# Editing a minibinder against a bacterial globin

The target is a bacterial globin domain-containing protein: MLDQKTIDIIKSTVPVLKTHGVEITTTFYKNMFEKNPEIKPLFNMDRQESGEQPKALAMAILSSAQNIDNLPAIMPVVNRIAEIHCNAGVKEEHYPIIGSNLLFAIKQVLGDAATDEIMDAWEKTYGVLAGIFIDVEKKIYLSRQ

The starting design is a helical minibinder of 63 residues: MEDLYDKLFEMDQEEQQEFLIELVEELRRERPSPEADEAWRAVTGSPAGVAAALEYYLEIERR

Predicted starting complex, target first:
């Protein structure tokens, strides 16, 4: 459960996500693939080369931030992404890798605007969203057995 | 396809929803499928469903 202070901070970043979201996700993928090349097989490299994947992730992050105070409303997005993750072989152990690289990319792109307060809010928000994705994905994997 | 994301980033959620509803209506007429129905449910259910509807739309367009 996110407190109201965290929700307000996340919503305050929406204008930055609309302007710099694709820059953030492009940085995220670049750094993650350099530091964790073993994760690359989980990703569609055609969508990476075309630029579609960073845009898709930026849209998902924007939607999550815009609706962070109404998580039931984003469950269609969560369920769709979770299906994609399971088809690709994403596992619970990948979420810390993704999280640390995403937070790093946010800090890198925001620069001086990335206050400790903003970064703490995004860390907490990622933890909540990752938990939801992990739970949904566990159910999907069980249903496929 | 690239143009869809660029357009959507310039819109607010309600504008995105209206834009996607038109695209998905056409998709359901021209390429009926369970995935087109899922896109419809996502985008008409809430403005928050735009991202999911777009993923379904692009998946069908790639067929």
């Amino acid at each position: 459960m996110l407190d109201q202070k965290t929700i307000d901070i996340i919503k305050s970043t929406v204008p930055v996500l609309k302007t710099h979201g694709v820059e953030i996700t492009t940085t995220f993928y670049k750094n993650m693939f350099e530091k964790n090349p073993e994760i690359k097989p989980l990703f569609n490299m055609d969508r990476q080369e075309s630029g579609e994947q960073p845009k898709a992730l930026a849209m998902a992050i924007l939607s999550s931030a815009q609706n962070i105070d109404n998580l039931p409303a984003i469950m269609p997005v969560v369920n769709r992404i979770a299906e994609i993750h399971c088809n690709a072989g994403v596992k619970e152990e990948h979420y810390p890798i993704i999280g640390s690289n995403l937070l790093f990319a946010i800090k890198q792109v925001l620069g001086d605007a990335a206050t400790d307060e903003i970064m703490d809010a995004w860390e907490k928000t990622y933890g909540v969203l990752a938990g939801i994705f992990i739970d949904v994905e566990k159910k999907i994997y069980l249903s496929r057995q | 396809m690239e143009d869809l994301y660029d357009k959507l980033f310039e819109m607010d959620q309600e504008e995105q929803q209206e834009f996607l509803i038109e695209l998905v209506e056409e998709l359901r007429r021209e390429r009926p499928s369970p995935e087109a129905d899922e896109a419809w449910r996502a985008v008409t259910g809430s403005p928050a469903g735009v991202a999911a509807a777009l993923e379904y739309y692009l998946e069908i367009e790639r067929r």

The site is a helical surface where the target's V22, A58, M59 and L62 form a nonpolar patch, with I74, V77 and I81 forming another. The target's K18, R47, E52, K55 and R80 supply charges. The binder meets this surface mainly with its first and fourth helices.

All structures here are computed, as is every verdict on whether an edit strengthens, weakens or preserves binding; nothing is measured. Each trial edits the binder, starting from the running best.

## The fourth helix and its neighbours at the interface

Trial 1 makes L58Y/E61R in the fourth helix. L58 only grazes target E52, and E61 has no lasting contact. It seems from the prediction that this variant binds more strongly than the starting design, and it becomes the running best. Y58 lies against target E52, while R61 finds no steady partner. The larger ring probably closes a gap that leucine leaves, though neither edit is tested alone.

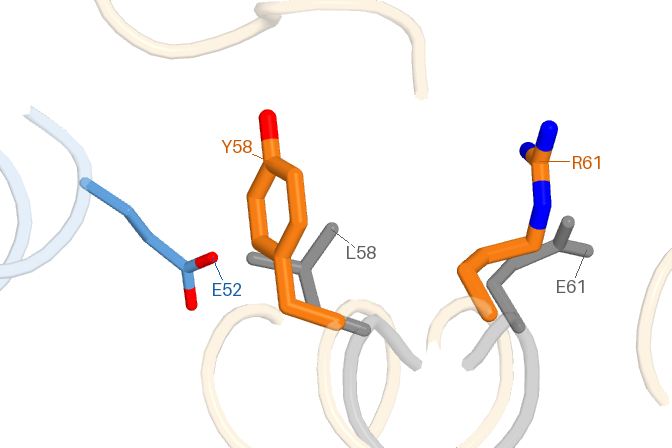
L58Y/E61R beside target E52, with old side chains in gray, new ones in orange and target residues in blue. Here and below, any dashes link polar atoms that lie close in one sampled model; the text follows the consensus of the predictions, so the two can differ.

Trial 2 makes Y5V/E59Q. Y5, in the first helix, rests on target K55, A56 and M59, and E59, in the fourth, forms a salt bridge with target R80. The predicted affinity trails that of the running best by a wide margin. The variant cannot be placed reliably, so its contacts are unknown. Valine likely covers too little of the ring's footprint, and the lost charge may add to the cost.

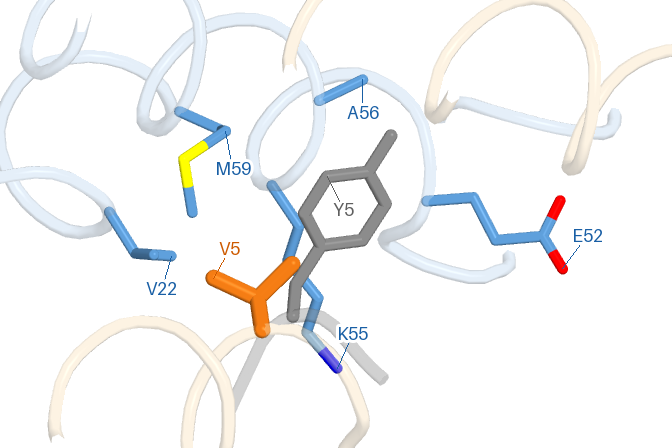
Y5V with target V22, E52, K55, A56 and M59.

Trial 3 makes I21K/E30K/A52V/Y58L. I21 and E30, in the second helix, have no steady target contact; A52 touches target P76 and V77, and Y58 touches target E52. The way I read the prediction, this is a loss for binding. V52 reaches target V77 and I81, but L58 scarcely meets target E52. Losing the ring is a plausible cause, and a lysine in place of nonpolar I21 could also unsettle the binder's fold.

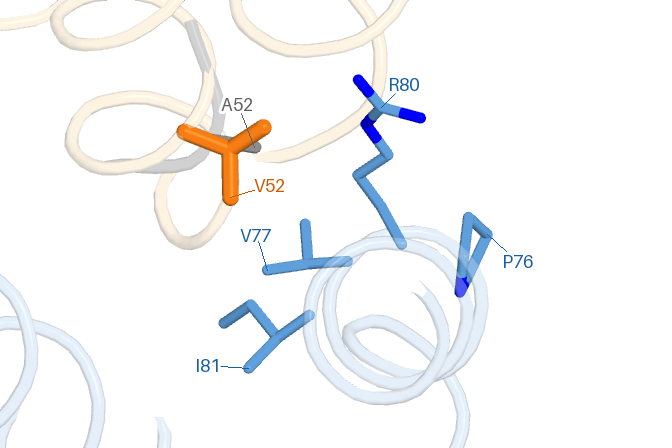
A52V with target P76, V77, R80 and I81.

Trial 4 makes F9L/D12E/E55K/E59R. F9, in the first helix, sits among target V22, A58, M59 and L62, and loop residue D12 brushes target K18. E55 and E59 pair with target R47 and R80, respectively. The modelled interface is plausibly less stable. The binder shifts, L9 touches only target K18, and both salt bridges vanish. Positive side chains probably suit this arginine-bearing edge poorly.

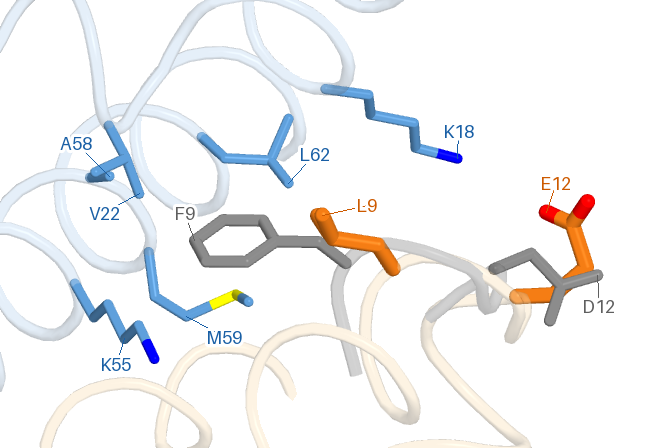
F9L/D12E with target K18, V22, K55, A58, M59 and L62.

Trial 5 makes A48S/Y58L. A48, early in the fourth helix, touches target A73, while Y58 leans on target E52. It seems that the modelled variant binds far less strongly than the running best. S48 lies against target N67, and the binder's A51, A52 and L54 lose their packing with target V77, P76 and M59. The helix appears to loosen along its length, perhaps from both ends.

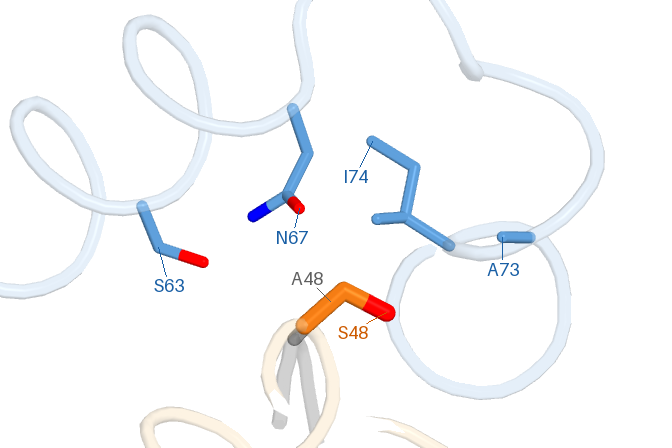
A48S with target S63, N67, A73 and I74.

## The nonpolar patches and their borders

Trial 6 makes F9M/E55D. F9 covers target V22, A58, M59 and L62, while E55 pairs with target R47 and rests against target R80. The computed affinity exceeds that of the running best, so both edits are kept. M9 touches target K18, M59 and L62, the binder's Y5 takes over target V22 and A58, and D55 forms salt bridges with target R47 and R80. Flexible methionine may make room for Y5, and the shorter acid may sit better between the arginines. Either could account for the gain.

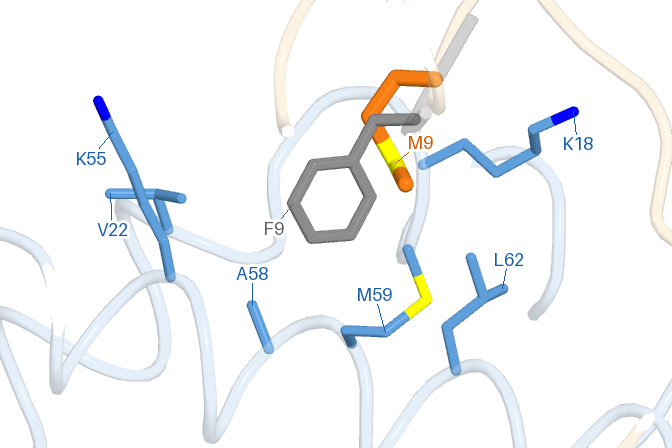
F9M with target K18, V22, K55, A58, M59 and L62.

Trial 7 makes Y5E/Y58R. Y5 now lies across target V22, K55, A58 and M59, and Y58 against target E52 and K55. As I see it, this is a large predicted loss for binding, and no dependable pose emerges. Glutamate would be costly to bury on a nonpolar patch, while arginine would bring a positive charge near target K55.

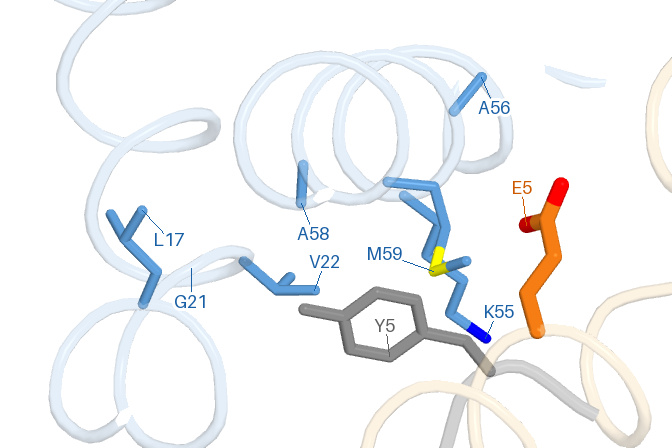
Y5E with target L17, G21, V22, K55, A56, A58 and M59.

Trial 8 makes D3W/Q13S/A48W/D55W. D3, near the chain's start, pairs with target K55, and D55 with target R47 and R80. Q13, in the second helix, touches target Q66 and hydrogen-bonds to target N67. A48 nestles against target N67 and I74, its backbone hydrogen-bonded to target S63. The predicted interface is plausibly much less stable. S13 keeps the same partners and W48 spreads widely between target S64 and I74, but W3 and W55 give up the salt bridges. Extra contact apparently cannot repay the lost charge pairs, and the bulky W48 may itself disturb the helix's seating.

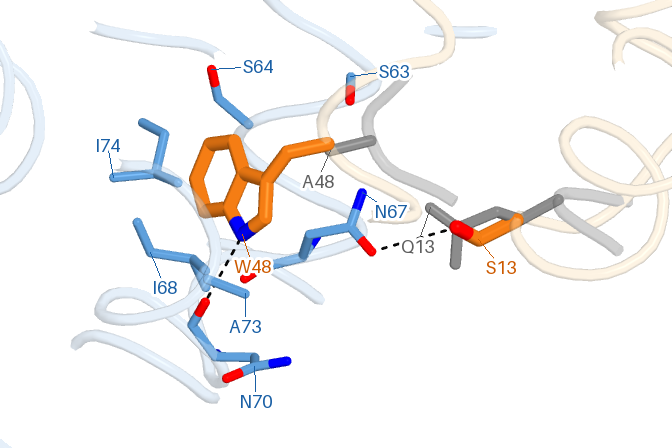
A48W/Q13S with target S63, S64, N67, I68, N70, A73 and I74.

Trial 9 makes L8M/Q16I. L8, in the first helix, rests on target M59, and Q16, in the second, skims target K18, M59, L62 and Q66. It seems from the computation that this variant binds far less strongly than the running best. Its placement is uncertain, and the earlier contacts do not explain so large a drop.

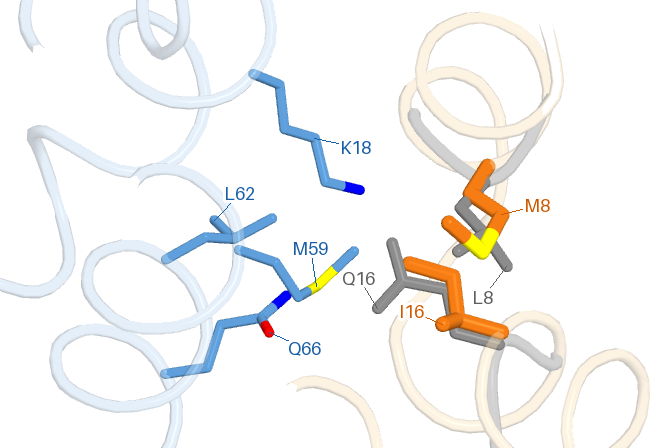
L8M/Q16I with target K18, M59, L62 and Q66.

Trial 10 makes M9F/Y58L, restoring two starting residues. M9 touches target K18, M59 and L62, and Y58 touches target E52 and K55. The expected affinity trails that of the running best. F9 reclaims target V22 and A58 from the binder's Y5, and L58 hardly reaches target E52. Since D55 and R61 remain, this suggests that M9, Y58 or both contribute in their own right.

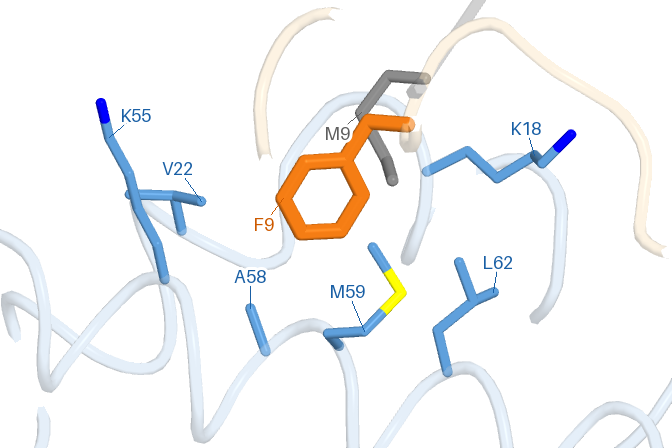
M9F with target K18, V22, K55, A58, M59 and L62.

## Along the face of the fourth helix

Trial 11 makes D55R/Y58F. D55 bridges target R47 and R80, and Y58 lies on target E52 and K55. To my eye, the prediction is a heavy loss for binding, with no trustworthy pose. Putting arginine between two target arginines is the likelier culprit, although removal of the tyrosine hydroxyl is not tested separately.

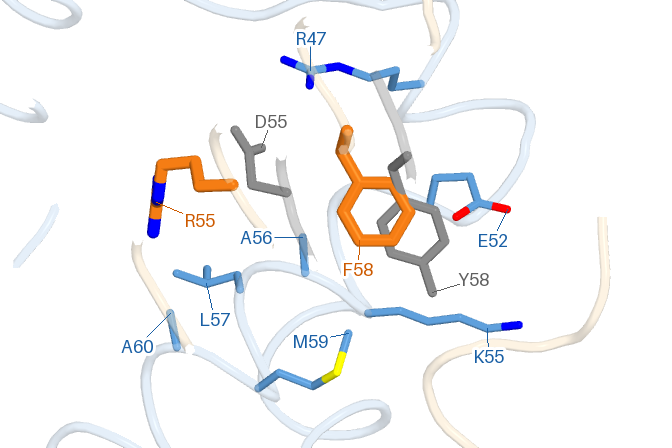
D55R/Y58F with target R47, E52, K55, A56, L57, M59 and A60.

Trial 12 makes D3A/L8E/L54R/Y58G. D3 pairs with target K55, L8 and L54 both press on target M59, and Y58 covers target E52 and K55. The computed interface is plausibly far less stable, and the binder finds no convincing position. Charges around the target's methionine probably spoil a nonpolar contact, while glycine removes the ring and tends to weaken a helix.

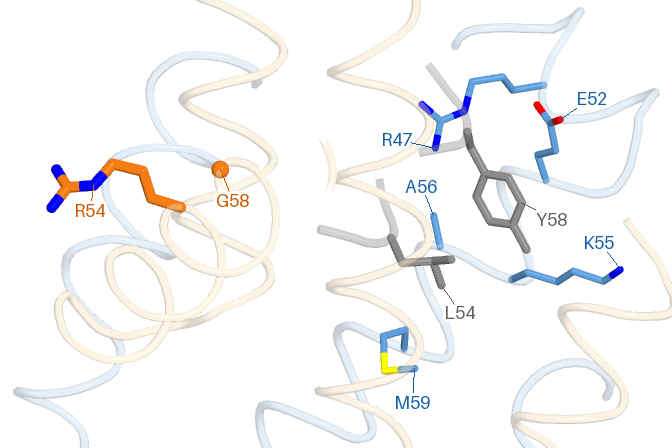
Y58G/L54R, overlaid on the earlier design's pose, with target R47, E52, K55, A56 and M59.

Trial 13 makes A48G/A51L/Y58E/R61Q. A48 sits by target S63, N67 and I74, and A51 by target M59 and A60. Y58 touches target E52 and K55, and R61 now forms a salt bridge with target E52. It seems that this variant, as modelled, binds much less strongly than the running best. With no reliable structure the reasons are tentative: leucine may crowd a close fit, and E58 may repel target E52 just as that residue loses its positive partner.

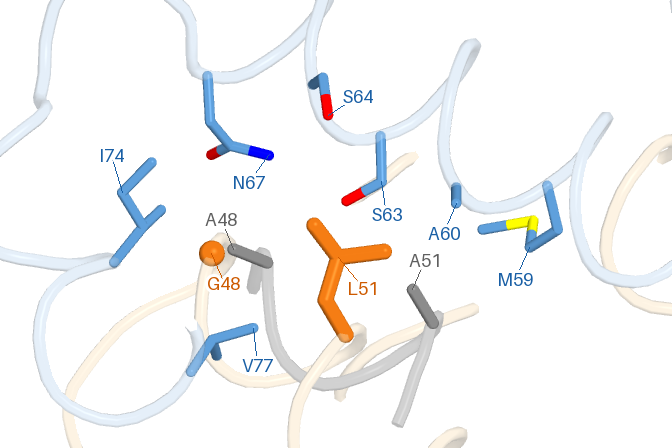
A51L/A48G with target M59, A60, S63, S64, N67, I74 and V77.

## Around the backbone hydrogen bonds

Trial 14 makes M9Y/M11V. M9 lies against target K18, M59 and L62, and the backbone of loop residue M11 hydrogen-bonds to target K18. The predicted affinity falls far short of the running best's, and the pose is unresolved. Tyrosine may force a hydroxyl into nonpolar surroundings, or branched valine may reshape the loop.

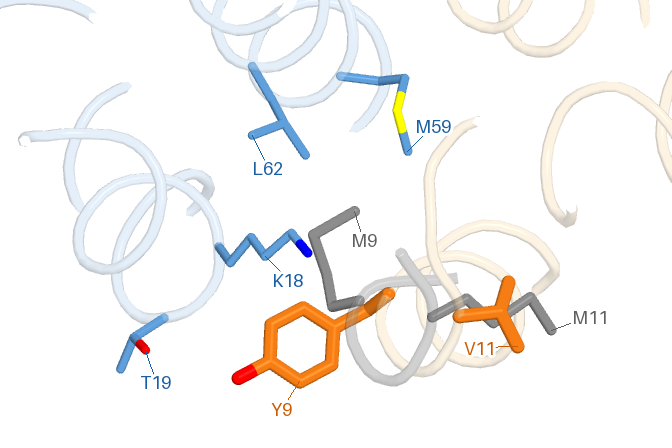
M9Y/M11V with target K18, T19, M59 and L62.

Trial 15 makes M9F/Q13M/A48S/D55E. M9 touches target K18, M59 and L62; Q13 meets target Q66 and N67; A48 adjoins target S63, N67 and I74; and D55 pairs with target R47 and R80. The way I see it, this is a large computed loss for binding, with no credible pose. F9 and E55 dock together in earlier designs, so suspicion falls on A48S and on Q13M, which removes a hydrogen-bonding side chain.

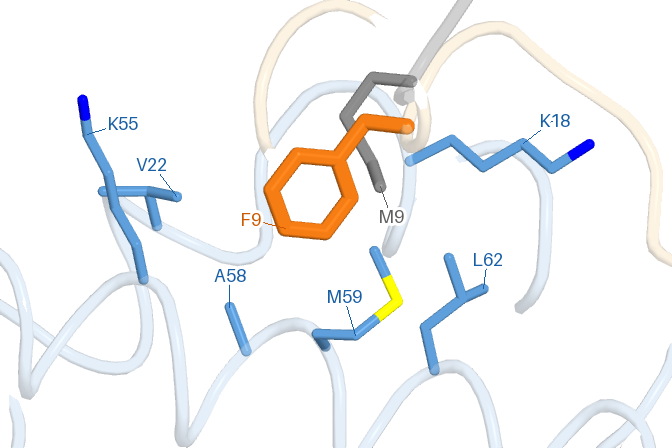
M9F with target K18, V22, K55, A58, M59 and L62.

Trial 16 makes A48S/R61I. A48 fits against target N67 and I74 and bonds through its backbone to target S63, while R61 pairs with target E52. The modelled interface is plausibly much less stable. S48 keeps that backbone bond and gains a hydrogen bond to the backbone of target A73, but loses alanine's packing. I61 only grazes target E52. The new bond likely fails to offset the lost packing and salt bridge.

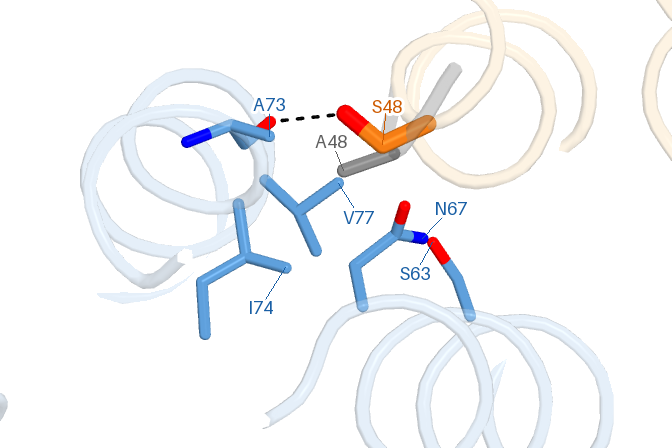
A48S with target S63, N67, A73, I74 and V77.

## The charged rim and adjoining packing

Trial 17 makes L4A/A52V/E59D/R62D. L4, in the first helix, has no steady target contact, and A52 now touches target R80. E59 pairs with target R47, while R62 lies against that same arginine, positive beside positive. It seems from the prediction that this variant binds more strongly than the running best, and all four edits are kept. V52 reaches target I81, and the binder's E38 gains a salt bridge with target R80. Relief of the arginine repulsion and better nonpolar packing may both help, even though D59 only skims target R47 and D62 sits near the like-charged target E52.

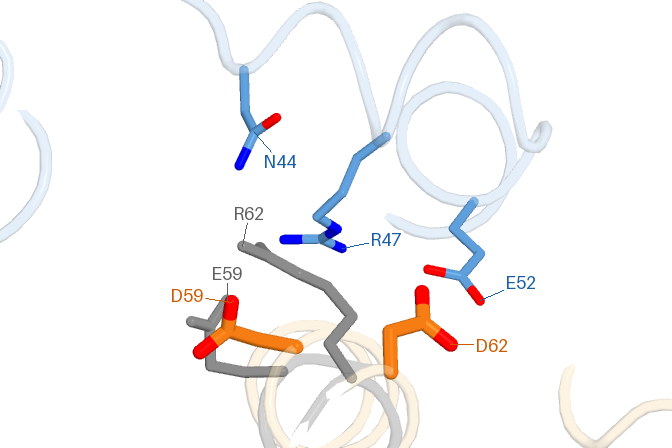
R62D/E59D with target N44, R47 and E52.

Trial 18 makes D12E/V50L. D12 brushes target K18, and V50, in the fourth helix, rests on target M59. The computed affinity trails that of the running best. E12 gains a salt bridge with target K18 and L50 still touches target M59, but the binder's L8 loses its hold there. The larger leucine may displace L8, a cost that a salt bridge at the rim might not cover.

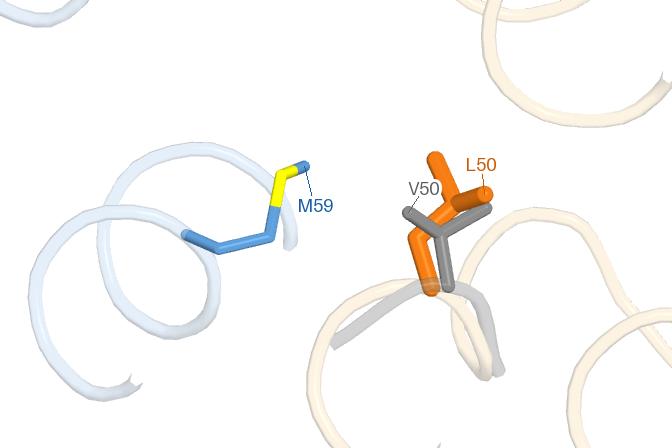
V50L with target M59.

## What the target's surface asks of a binder

The overall best is the design from trial 17, which carries L4A/F9M/A52V/E55D/L58Y/E59D/E61R/R62D. It has a confidently modelled interface and is predicted to bind far more strongly than the start.

Its sequence is: MEDAYDKLMEMDQEEQQEFLIELVEELRRERPSPEADEAWRAVTGSPAGVAVALDYYYDIRDR

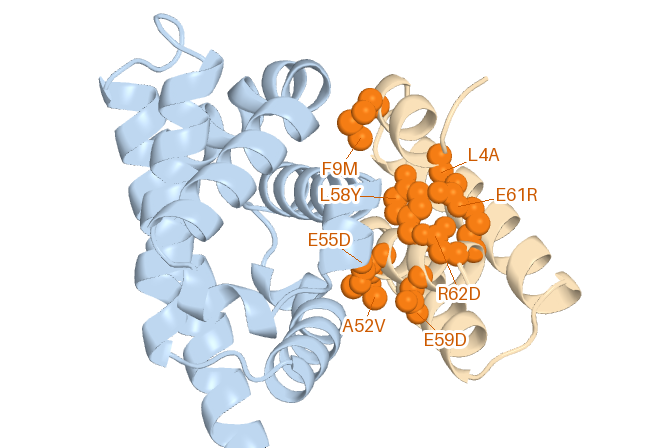
The whole final complex, with the target in pale blue, the binder in pale orange and side chains that differ from the start as orange spheres.

Because every trial combines edits, the preferences at single positions are inferences. The predictions favor uncharged, mostly nonpolar cover for target V22, A58, M59 and L62, supplied by the binder's aromatic Y5, flexible M9, and aliphatic L8, V50, A51 and L54. They favor a small alanine at binder position 48, close against target S63 and I74, and they accept valine at position 52, facing target I81.

Around this core, the favored binder has a short acid at position 55 for target R47, tyrosine at 58 against target E52 and K55, and arginine at 61 for target E52. It also retains the acidic D3 for target K55, the polar Q13 for target N67, and the backbone hydrogen bonds from M11 and A48.

The predictions disfavor designs that lose either interface tyrosine, put charges on the nonpolar patch, set positive residues against target R47 and R80, or replace the binder's A48 with serine, glycine or tryptophan. A new contact is no guarantee of stronger predicted binding, especially when existing packing is lost along the way.